Designing a minibinder against a Mobiluncus HIRAN domain protein

The target is a HIRAN domain-containing protein from Mobiluncus, and the sequence used here may be just one domain of it. The site takes in several strands, their neighbouring loops and nearby helices, including the helical stretch at the N-terminus.

Target sequence: MGFMKKLGKAIEKAAKEAEKQSKQNAKQNARLEMEANPEAFTIAGASYRQSAFRQFAKESGCDRSGKRIRVKVVLMPEPDNPKDPDAIAVFTPRMQQLGYIPADMTAYIHAKIPPINRKQTWKITATAELYWWKNLYLVNIWS

Starting binder, 65 residues: QPPPPFESEEEFFRFLEENPNYVVYEIGDFVVFAYRGDDPLDADDRRLFDLLFYFYFYYFDRRRR

Modelled complex:
Amino acid sequence: MGFMKKLGKAIEKAAKEAEKQSKQNAKQNARLEMEANPEAFTIAGASYRQSAFRQFAKESGCDRSGKRIRVKVVLMPEPDNPKDPDAIAVFTPRMQQLGYIPADMTAYIHAKIPPINRKQTWKITATAELYWWKNLYLVNIWS
Amino acid sequence: QPPPPFESEEEFFRFLEENPNYVVYEIGDFVVFAYRGDDPLDADDRRLFDLLFYFYFYYFDRRRR
């Protein structure tokens, strides 16, 4: 019991520090977004990947009414992409590809991430909106 | 979906304390999970990295949103 009580206190302290840092980061980002950033953008290449979108919509409770559902997506930089080393692929949490960050928005995303050695491995979660528009599912990423 | 590499938050936390090259941080609406070591990850290390990301996503990120 002494070990578990000490561990519980350590977890609580770490969680409180992480929450404090998260709140500070969110406030700073909101200020930066108000100053310069676009509200949202649509990912590229969704039309080629609608089978992944249909599964994602089913799992997320997104119907074809056009109502936007808040979801999480995974961004994966492709530094080894020979056609575009700045490319960033977009996946569902189950790692099915939905598309790419538009080429004109990749510089914005890279600017938010600290400089990373090309040999480093990383994944990024982002908040997005999933919705049906006319004849396909789309995803918009909040910037 | 792969099983988590840890049975508890305590084990995950201890792993991060013992392995400072694995980092998690937030920038606005983005949460970055990264390996900051100088050497490239081999296949086993990459598999471990993916499992750590999976554990973080399902146990921490979801509960804080």

Every structure here, and every gain, loss or lack of change, is a computational estimate rather than a measurement. Each round makes substitutions in the reference, the best binder so far, and is compared with it. The first reference is the starting design, which the modelling cannot place reliably on the target.

Round 1 tries Val31→Thr, Tyr35→Trp and Phe57→Ile, and is predicted to be neutral. Thr31 and Trp35, in the binder's second strand, form backbone hydrogen bonds with target Thr125 and Thr121. Ile57, in its second helix, rests against target Lys72 and Thr125. These contacts bring no clear advantage, and the reference stays.

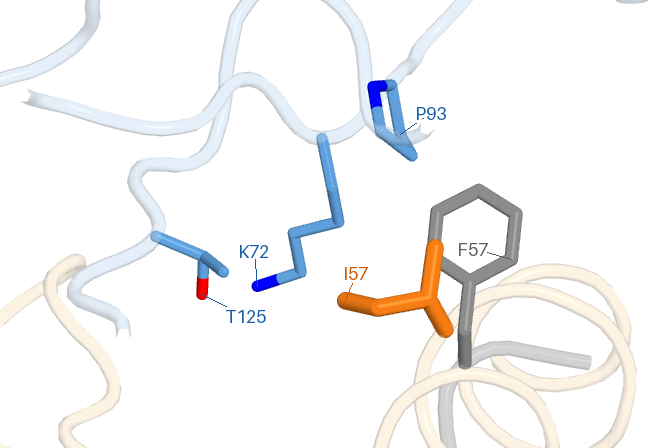
Phe57→Ile near target Lys72, Pro93 and Thr125, with the old side chain gray, the new one orange and target residues blue. These views use one predicted model apiece and draw its polar contacts as dashes; the text counts only contacts that most of the models share.

Round 2 combines Asp29→Asn, Val31→Thr and Ala34→Leu, and the predicted effect is positive. Asn29, in the loop before the second strand, hydrogen-bonds to target Thr127 and the backbone of Trp142. Thr31 again pairs with target Thr125, and Leu34 lies against target Gln120 and Trp122. An amide can donate hydrogen bonds where a carboxylate cannot, which may help at position 29, though no substitution is isolated. This becomes the reference.

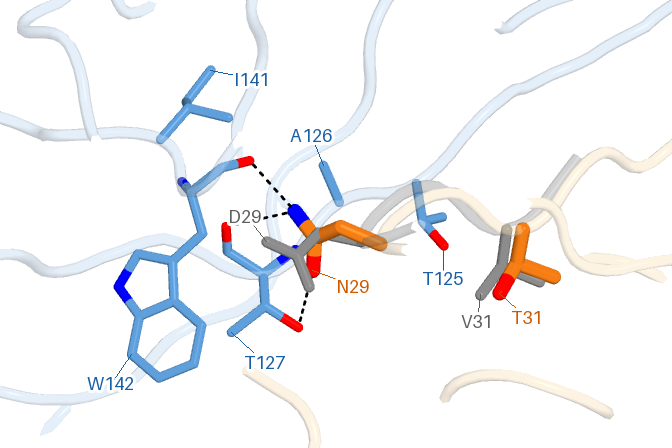
Asp29→Asn and Val31→Thr beside target Thr125, Thr127 and Trp142.

Round 3, with Phe57→Ile and Arg64→Asp, gives a better predicted binder. Phe57 touched target Lys72 and Pro93, while the smaller Ile57 sits against Pro93 and Thr125. In the binder's tail, Asp64 grazes target Arg70, where Arg64 had no lasting partner. A closer fit or less positive charge near this basic patch could explain the gain. Both are carried forward.

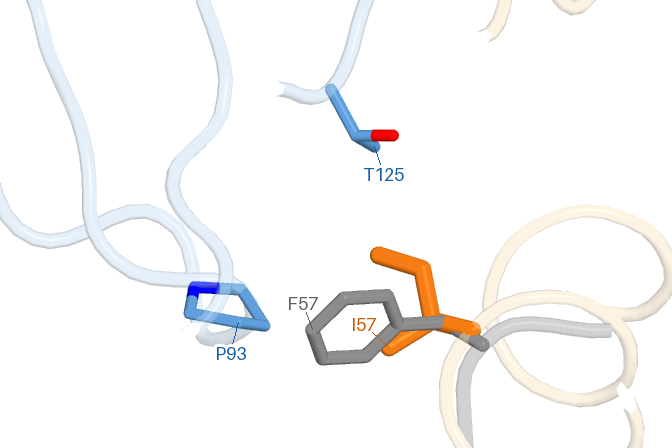
Phe57→Ile with target Pro93 and Thr125.

Round 4 introduces Phe15→Lys, Tyr22→Pro and Asp61→Tyr, and is predicted to be strongly deleterious. The binder no longer has a reliable placement. The old residues touched the target lightly at most, so their contacts do not explain this. Proline in the first strand may disturb the binder's own fold. The reference is unchanged.

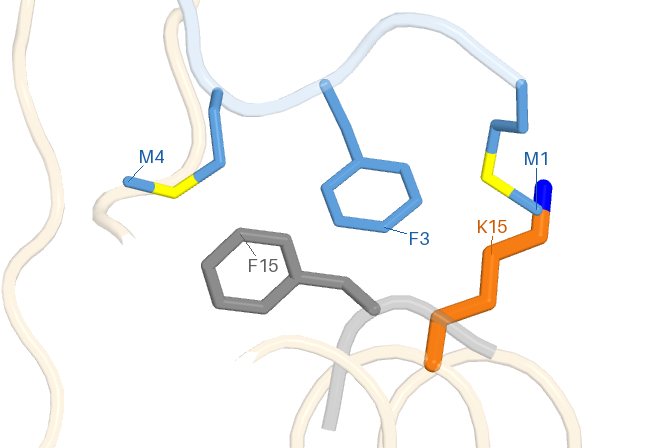
Phe15→Lys near target Met1, Phe3 and Met4.

In round 5, Val32→Gln and Arg63→Phe leave the prediction about level. Gln32, in the second strand, keeps valine's contact with target Pro114 and adds Ile124, while Phe63 only brushes target Asn25. Neither is kept.

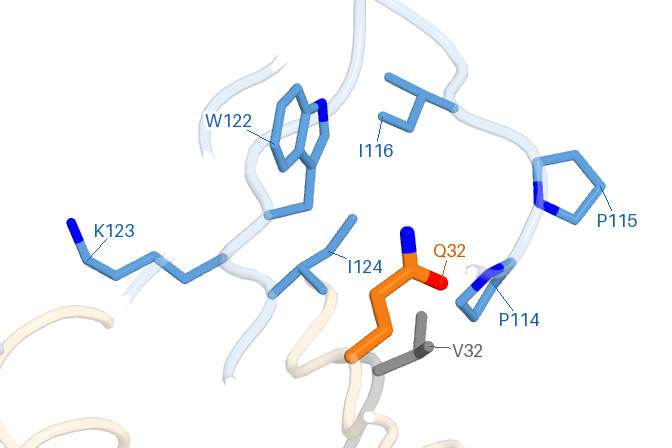
Val32→Gln among target Pro114, Trp122 and Ile124.

Round 6 tests Gln1→Asp, Leu34→Pro and Tyr54→Lys, and the predicted effect is negative. Pro34 still meets target Trp122 but loses Gln120, and Asp1 has no stable partner. Lys54, in the second helix, gains a salt bridge with target Glu19, yet the set is dropped. Proline lacks a backbone NH and suits strands poorly, so it may weaken the strand that pairs with the target.

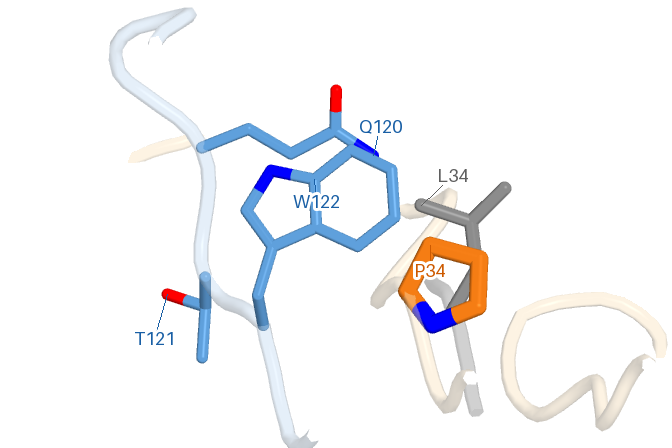
Leu34→Pro beside target Gln120, Thr121 and Trp122.

Round 7 pairs Ile27→Asp with Arg63→Pro and is predicted to be beneficial. Ile27, in the first strand, only skimmed target Lys112 and Pro114, whereas Asp27 forms a salt bridge with Lys112. Pro63 gains a contact with target Lys72. The binder shifts, so that its Tyr25 hydrogen-bonds to the backbone of target Lys112 and its Phe30 reaches target Ile141 and Ser143. The charge pair plausibly steadies this arrangement, which becomes the reference.

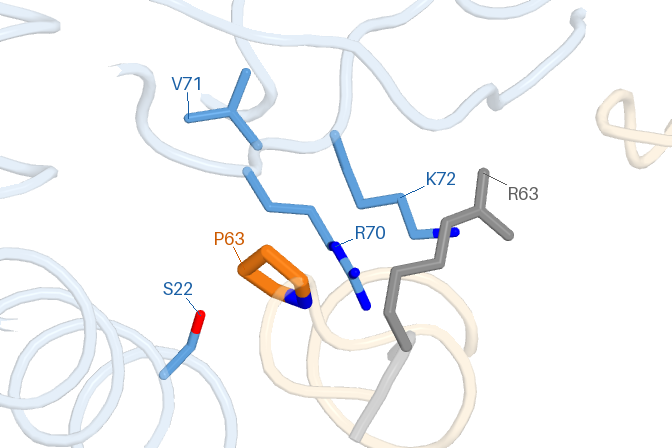
Arg63→Pro near target Ser22, Arg70 and Lys72.

Round 8 makes Val32→Gln and Asp64→Tyr, yielding a poorer predicted binder. Gln32 trades target Ile113 for Pro114, and Tyr64 reaches Asn29 and Leu32 of the target. The binder moves, and its Tyr25 and Asp27 lose their bonds to target Lys112. Since Gln32 was tolerated in round 5, the cost may come from Tyr64 or from disturbing the newer arrangement. Both are discarded.

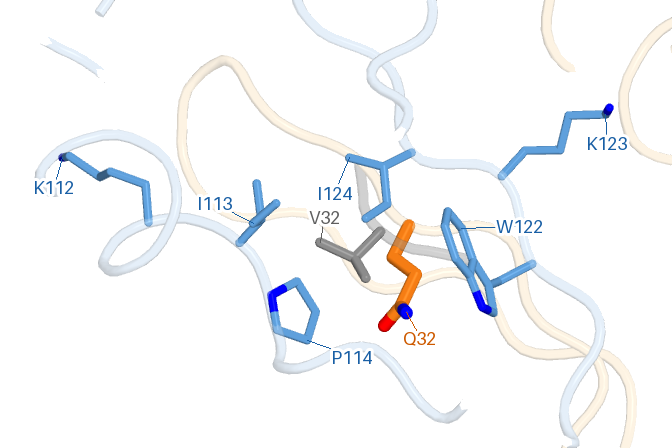
Val32→Gln among target Lys112, Ile113, Pro114 and Ile124.

For round 9, Phe33→Gln, Leu51→Lys and Asp64→Glu, the predicted effect is negative. Gln33 retains the backbone pairing with target Lys123, Lys51 gives up leucine's light touch on target Ile11, and Glu64 grazes target Arg70. As the binder shifts, its Phe30 loses target Leu75 and its Val32 loses target Ile113. Replacing hydrophobic side chains with polar ones may loosen the packing, and the reference stands.

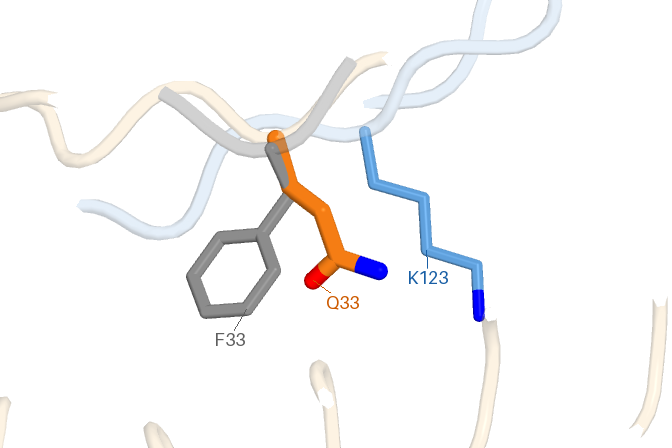
Phe33→Gln next to target Lys123.

Round 10 brings Phe15→Tyr, Asn29→Ile and Thr31→Arg, and is predicted to be severely deleterious. Position 15 stays clear of the target. Ile29 loses asparagine's hydrogen bonds to target Thr127 and Trp142, and Arg31, though still paired with target Thr125, puts positive charge near target Lys72. The binder shifts and its Asp27 leaves target Lys112. Lost bonds and repulsion probably both contribute, and nothing is kept.

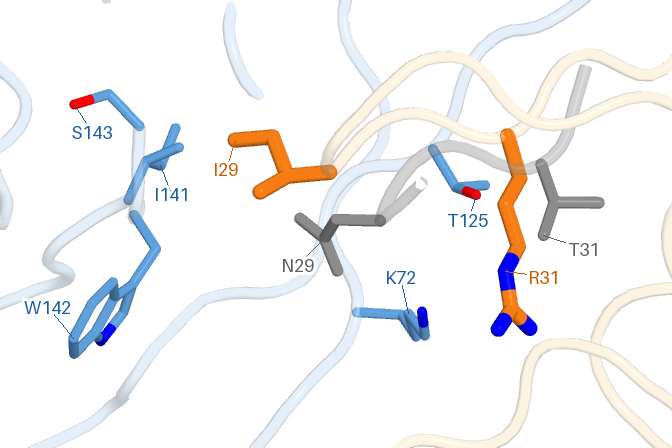
Asn29→Ile and Thr31→Arg with target Lys72, Thr125 and Trp142.

Round 11 applies Phe6→Ile, Phe53→Ile and Tyr58→Ala, producing a better predicted binder. Position 6 remains off the interface. In the second helix, Phe53 covered target Val74, Lys123 and Thr125, while Ile53 keeps only Lys123, and Ala58 gives up tyrosine's contacts with target Ala18 and Pro93. The binder resettles, bringing its Phe33 onto target Thr125 and its Ile57 onto target Lys72. Less bulk may let the helix seat better. This is the new reference.

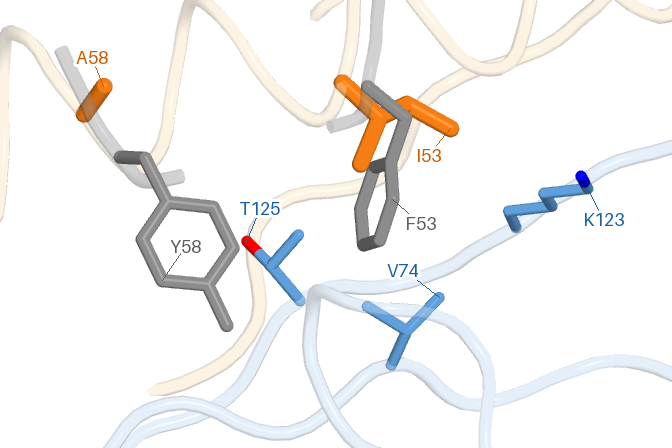
Phe53→Ile and Tyr58→Ala, with target Val74, Lys123 and Thr125.

In round 12, Tyr35→Trp and Leu41→Met are predicted to be beneficial. Trp35 keeps the backbone bond to target Thr121, and Met41, in the following loop, touches that residue as lightly as leucine did, so local contacts do not explain the gain. Elsewhere, binder Phe15 meets target Leu7 and binder Tyr54 hydrogen-bonds to target Glu19. Both substitutions are retained.

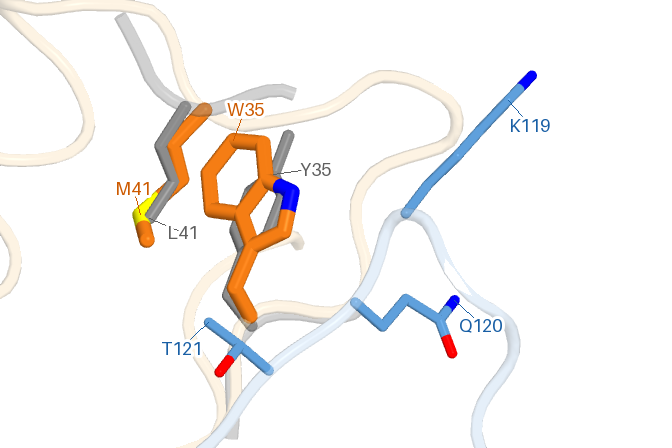
Tyr35→Trp and Leu41→Met near target Lys119, Gln120 and Thr121.

Round 13 tries Phe30→Tyr, Asp50→Glu and Phe60→Lys, with a negative predicted effect. Phe30 fills a largely hydrophobic target pocket that includes Leu75, Tyr108, Ile109, Ile124 and Ile141. Tyr30 adds a hydrogen bond to the backbone of target Trp142 but loses Leu75. Glu50 preserves the salt bridge with target Lys123, and Lys60 comes near target Lys72. Contacts with the target's N-terminal helix also fall away. A buried hydroxyl or the added positive charge may be responsible, and the reference holds.

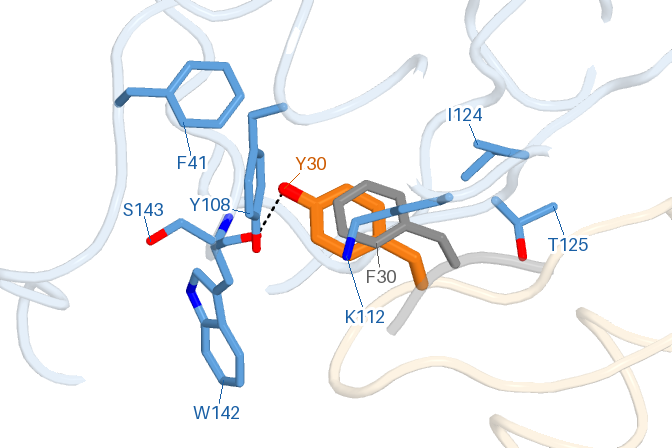
Phe30→Tyr among target Tyr108, Lys112, Ile124 and Trp142.

Round 14, Phe15→Trp with Phe49→Arg, is predicted to be deleterious. Trp15, in the first helix, adds target Ile11 to its Leu7 contact. Phe49, in the second helix, lay against target Trp122 and Lys123, whereas Arg49 loses Trp122 and sets a like charge beside Lys123. That exchange seems the likelier cause, and neither substitution is kept.

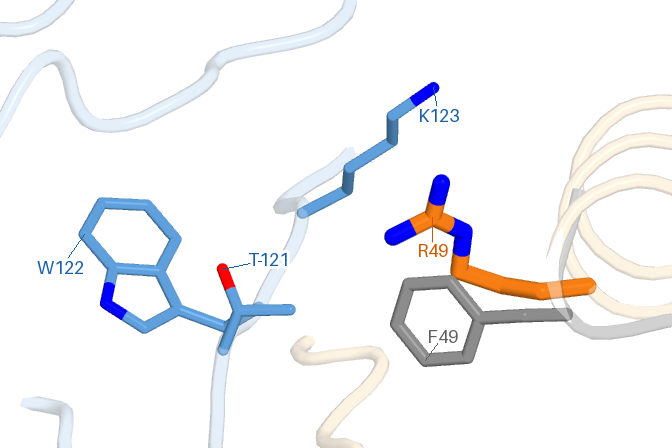
Phe49→Arg beside target Thr121, Trp122 and Lys123.

Round 15 makes Asp27→Asn and Asp38→Ile, and the predicted effect is strongly negative. Asn27 still touches target Lys112 but cannot form the salt bridge. Ile38, in the loop after the second strand, meets target Thr121 and loses the backbone hydrogen bond to Lys119. Removing two acids next to target lysines probably costs electrostatic attraction, though their shares are unknown. Both aspartates stay.

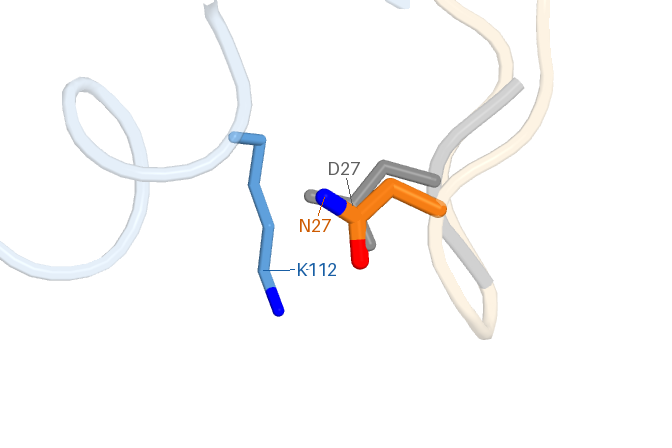
Asp27→Asn facing target Lys112.

With Thr31→Val, Phe33→Met and Pro40→His, round 16 gives a much poorer predicted binder. Both strand positions keep their backbone bonds, but Met33 leans on target Lys123 in place of Thr125, and His40 loses proline's contact with target Lys119. Binder Phe15, Leu51 and Tyr54 lose contacts with the target's N-terminal helix. Strand pairing alone appears insufficient, and the variant is set aside.

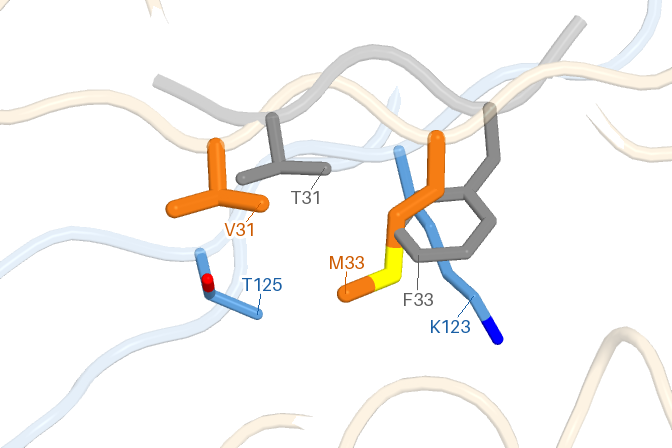
Phe33→Met and Thr31→Val opposite target Lys123 and Thr125.

Round 17 tests Leu34→Phe and Tyr56→Asn, which together are predicted to be deleterious. Phe34 keeps target Pro114 and adds Asn117, while helix position 56 only skims target Thr125 either way. Binder Phe33 loses target Thr125, and binder Tyr54 loses target Glu19. The cost may therefore be indirect, through repacking of the binder. The reference remains.

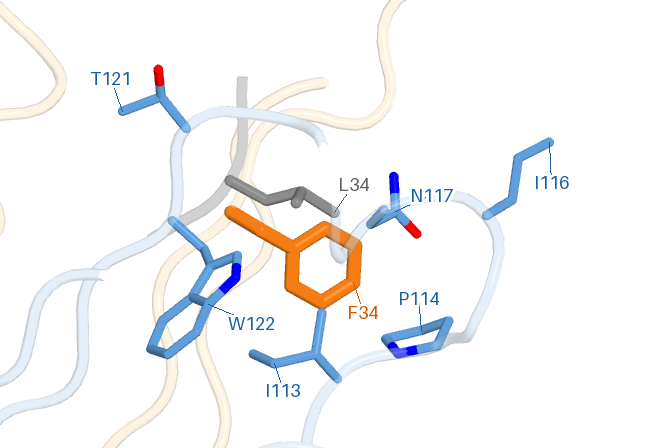
Leu34→Phe among target Pro114, Asn117 and Trp122.

Round 18 introduces Asp39→Tyr and Ile53→Asp, and the result is a poorer predicted binder. Loop residue Tyr39 loses a faint contact with target Lys119. Asp53 forms a salt bridge with target Lys123, but binder Asp50 loses its own. The bridge merely changes hands, perhaps at the price of putting a charge where a hydrophobic side chain fits better. Neither is adopted.

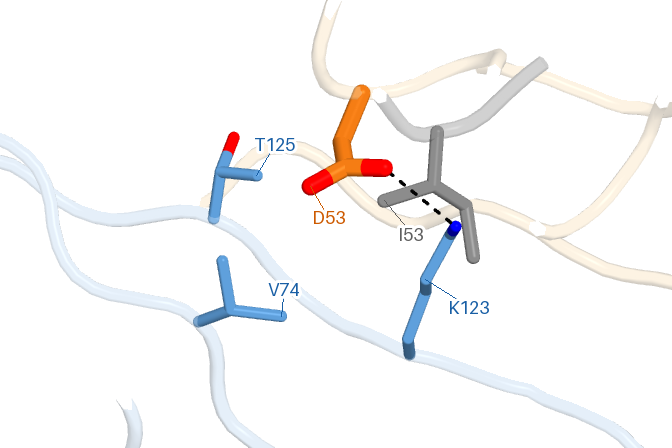
Ile53→Asp near target Val74, Lys123 and Thr125.

Round 19 combines Glu18→Asp and Pro63→Val and is predicted to be neutral. Asp18 loses a marginal contact with target Phe3. Val63 gives up proline's contact with target Gln28 and its backbone hydrogen bond to target Arg70. These peripheral contacts seem dispensable, and the reference is unchanged.

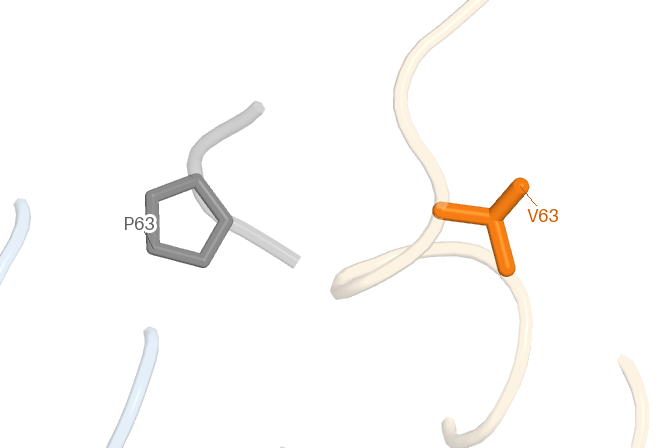
Pro63→Val, with no target residue close enough to be drawn.

The best design overall comes from round 12 and carries the substitutions of rounds 2, 3, 7, 11 and 12. It is a far better predicted binder than the start, with a confidently modelled interface.

Final binder: QPPPPIESEEEFFRFLEENPNYVVYEDGNFTVFLWRGDDPMDADDRRLFDLLIYFYIAYFDRPDR

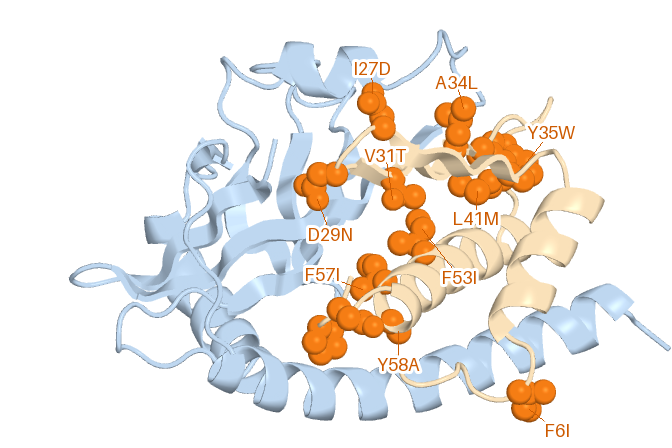
The whole final complex, with the target pale blue, the binder pale orange and side chains that differ from the start as orange spheres.

The predictions favor a binder strand that pairs with target Thr121, Lys123 and Thr125, here through Trp35, Phe33 and Thr31. Since substitutions always came in groups, individual preferences are inferences. Position 30 suits a phenylalanine in the hydrophobic pocket, flanked by an asparagine at 29 that hydrogen-bonds to target Thr127 and Trp142. Modest hydrophobic side chains at 32 and 34 cover target Ile113, Ile124 and Pro114.

Around that strand, the predictions favor acids at 27 and 50 for target Lys112 and Lys123, and keeping Asp38 and Pro40 by target Lys119. The second helix does best with phenylalanine at 49, compact hydrophobic residues at 53, 57 and 58, and Leu51 and Tyr54 facing the target's N-terminal helix. They disfavor positive charge near target Lys72 or Lys123, proline within the strands, polar replacements at 30, 33 or 53, and new contacts bought at the expense of established ones.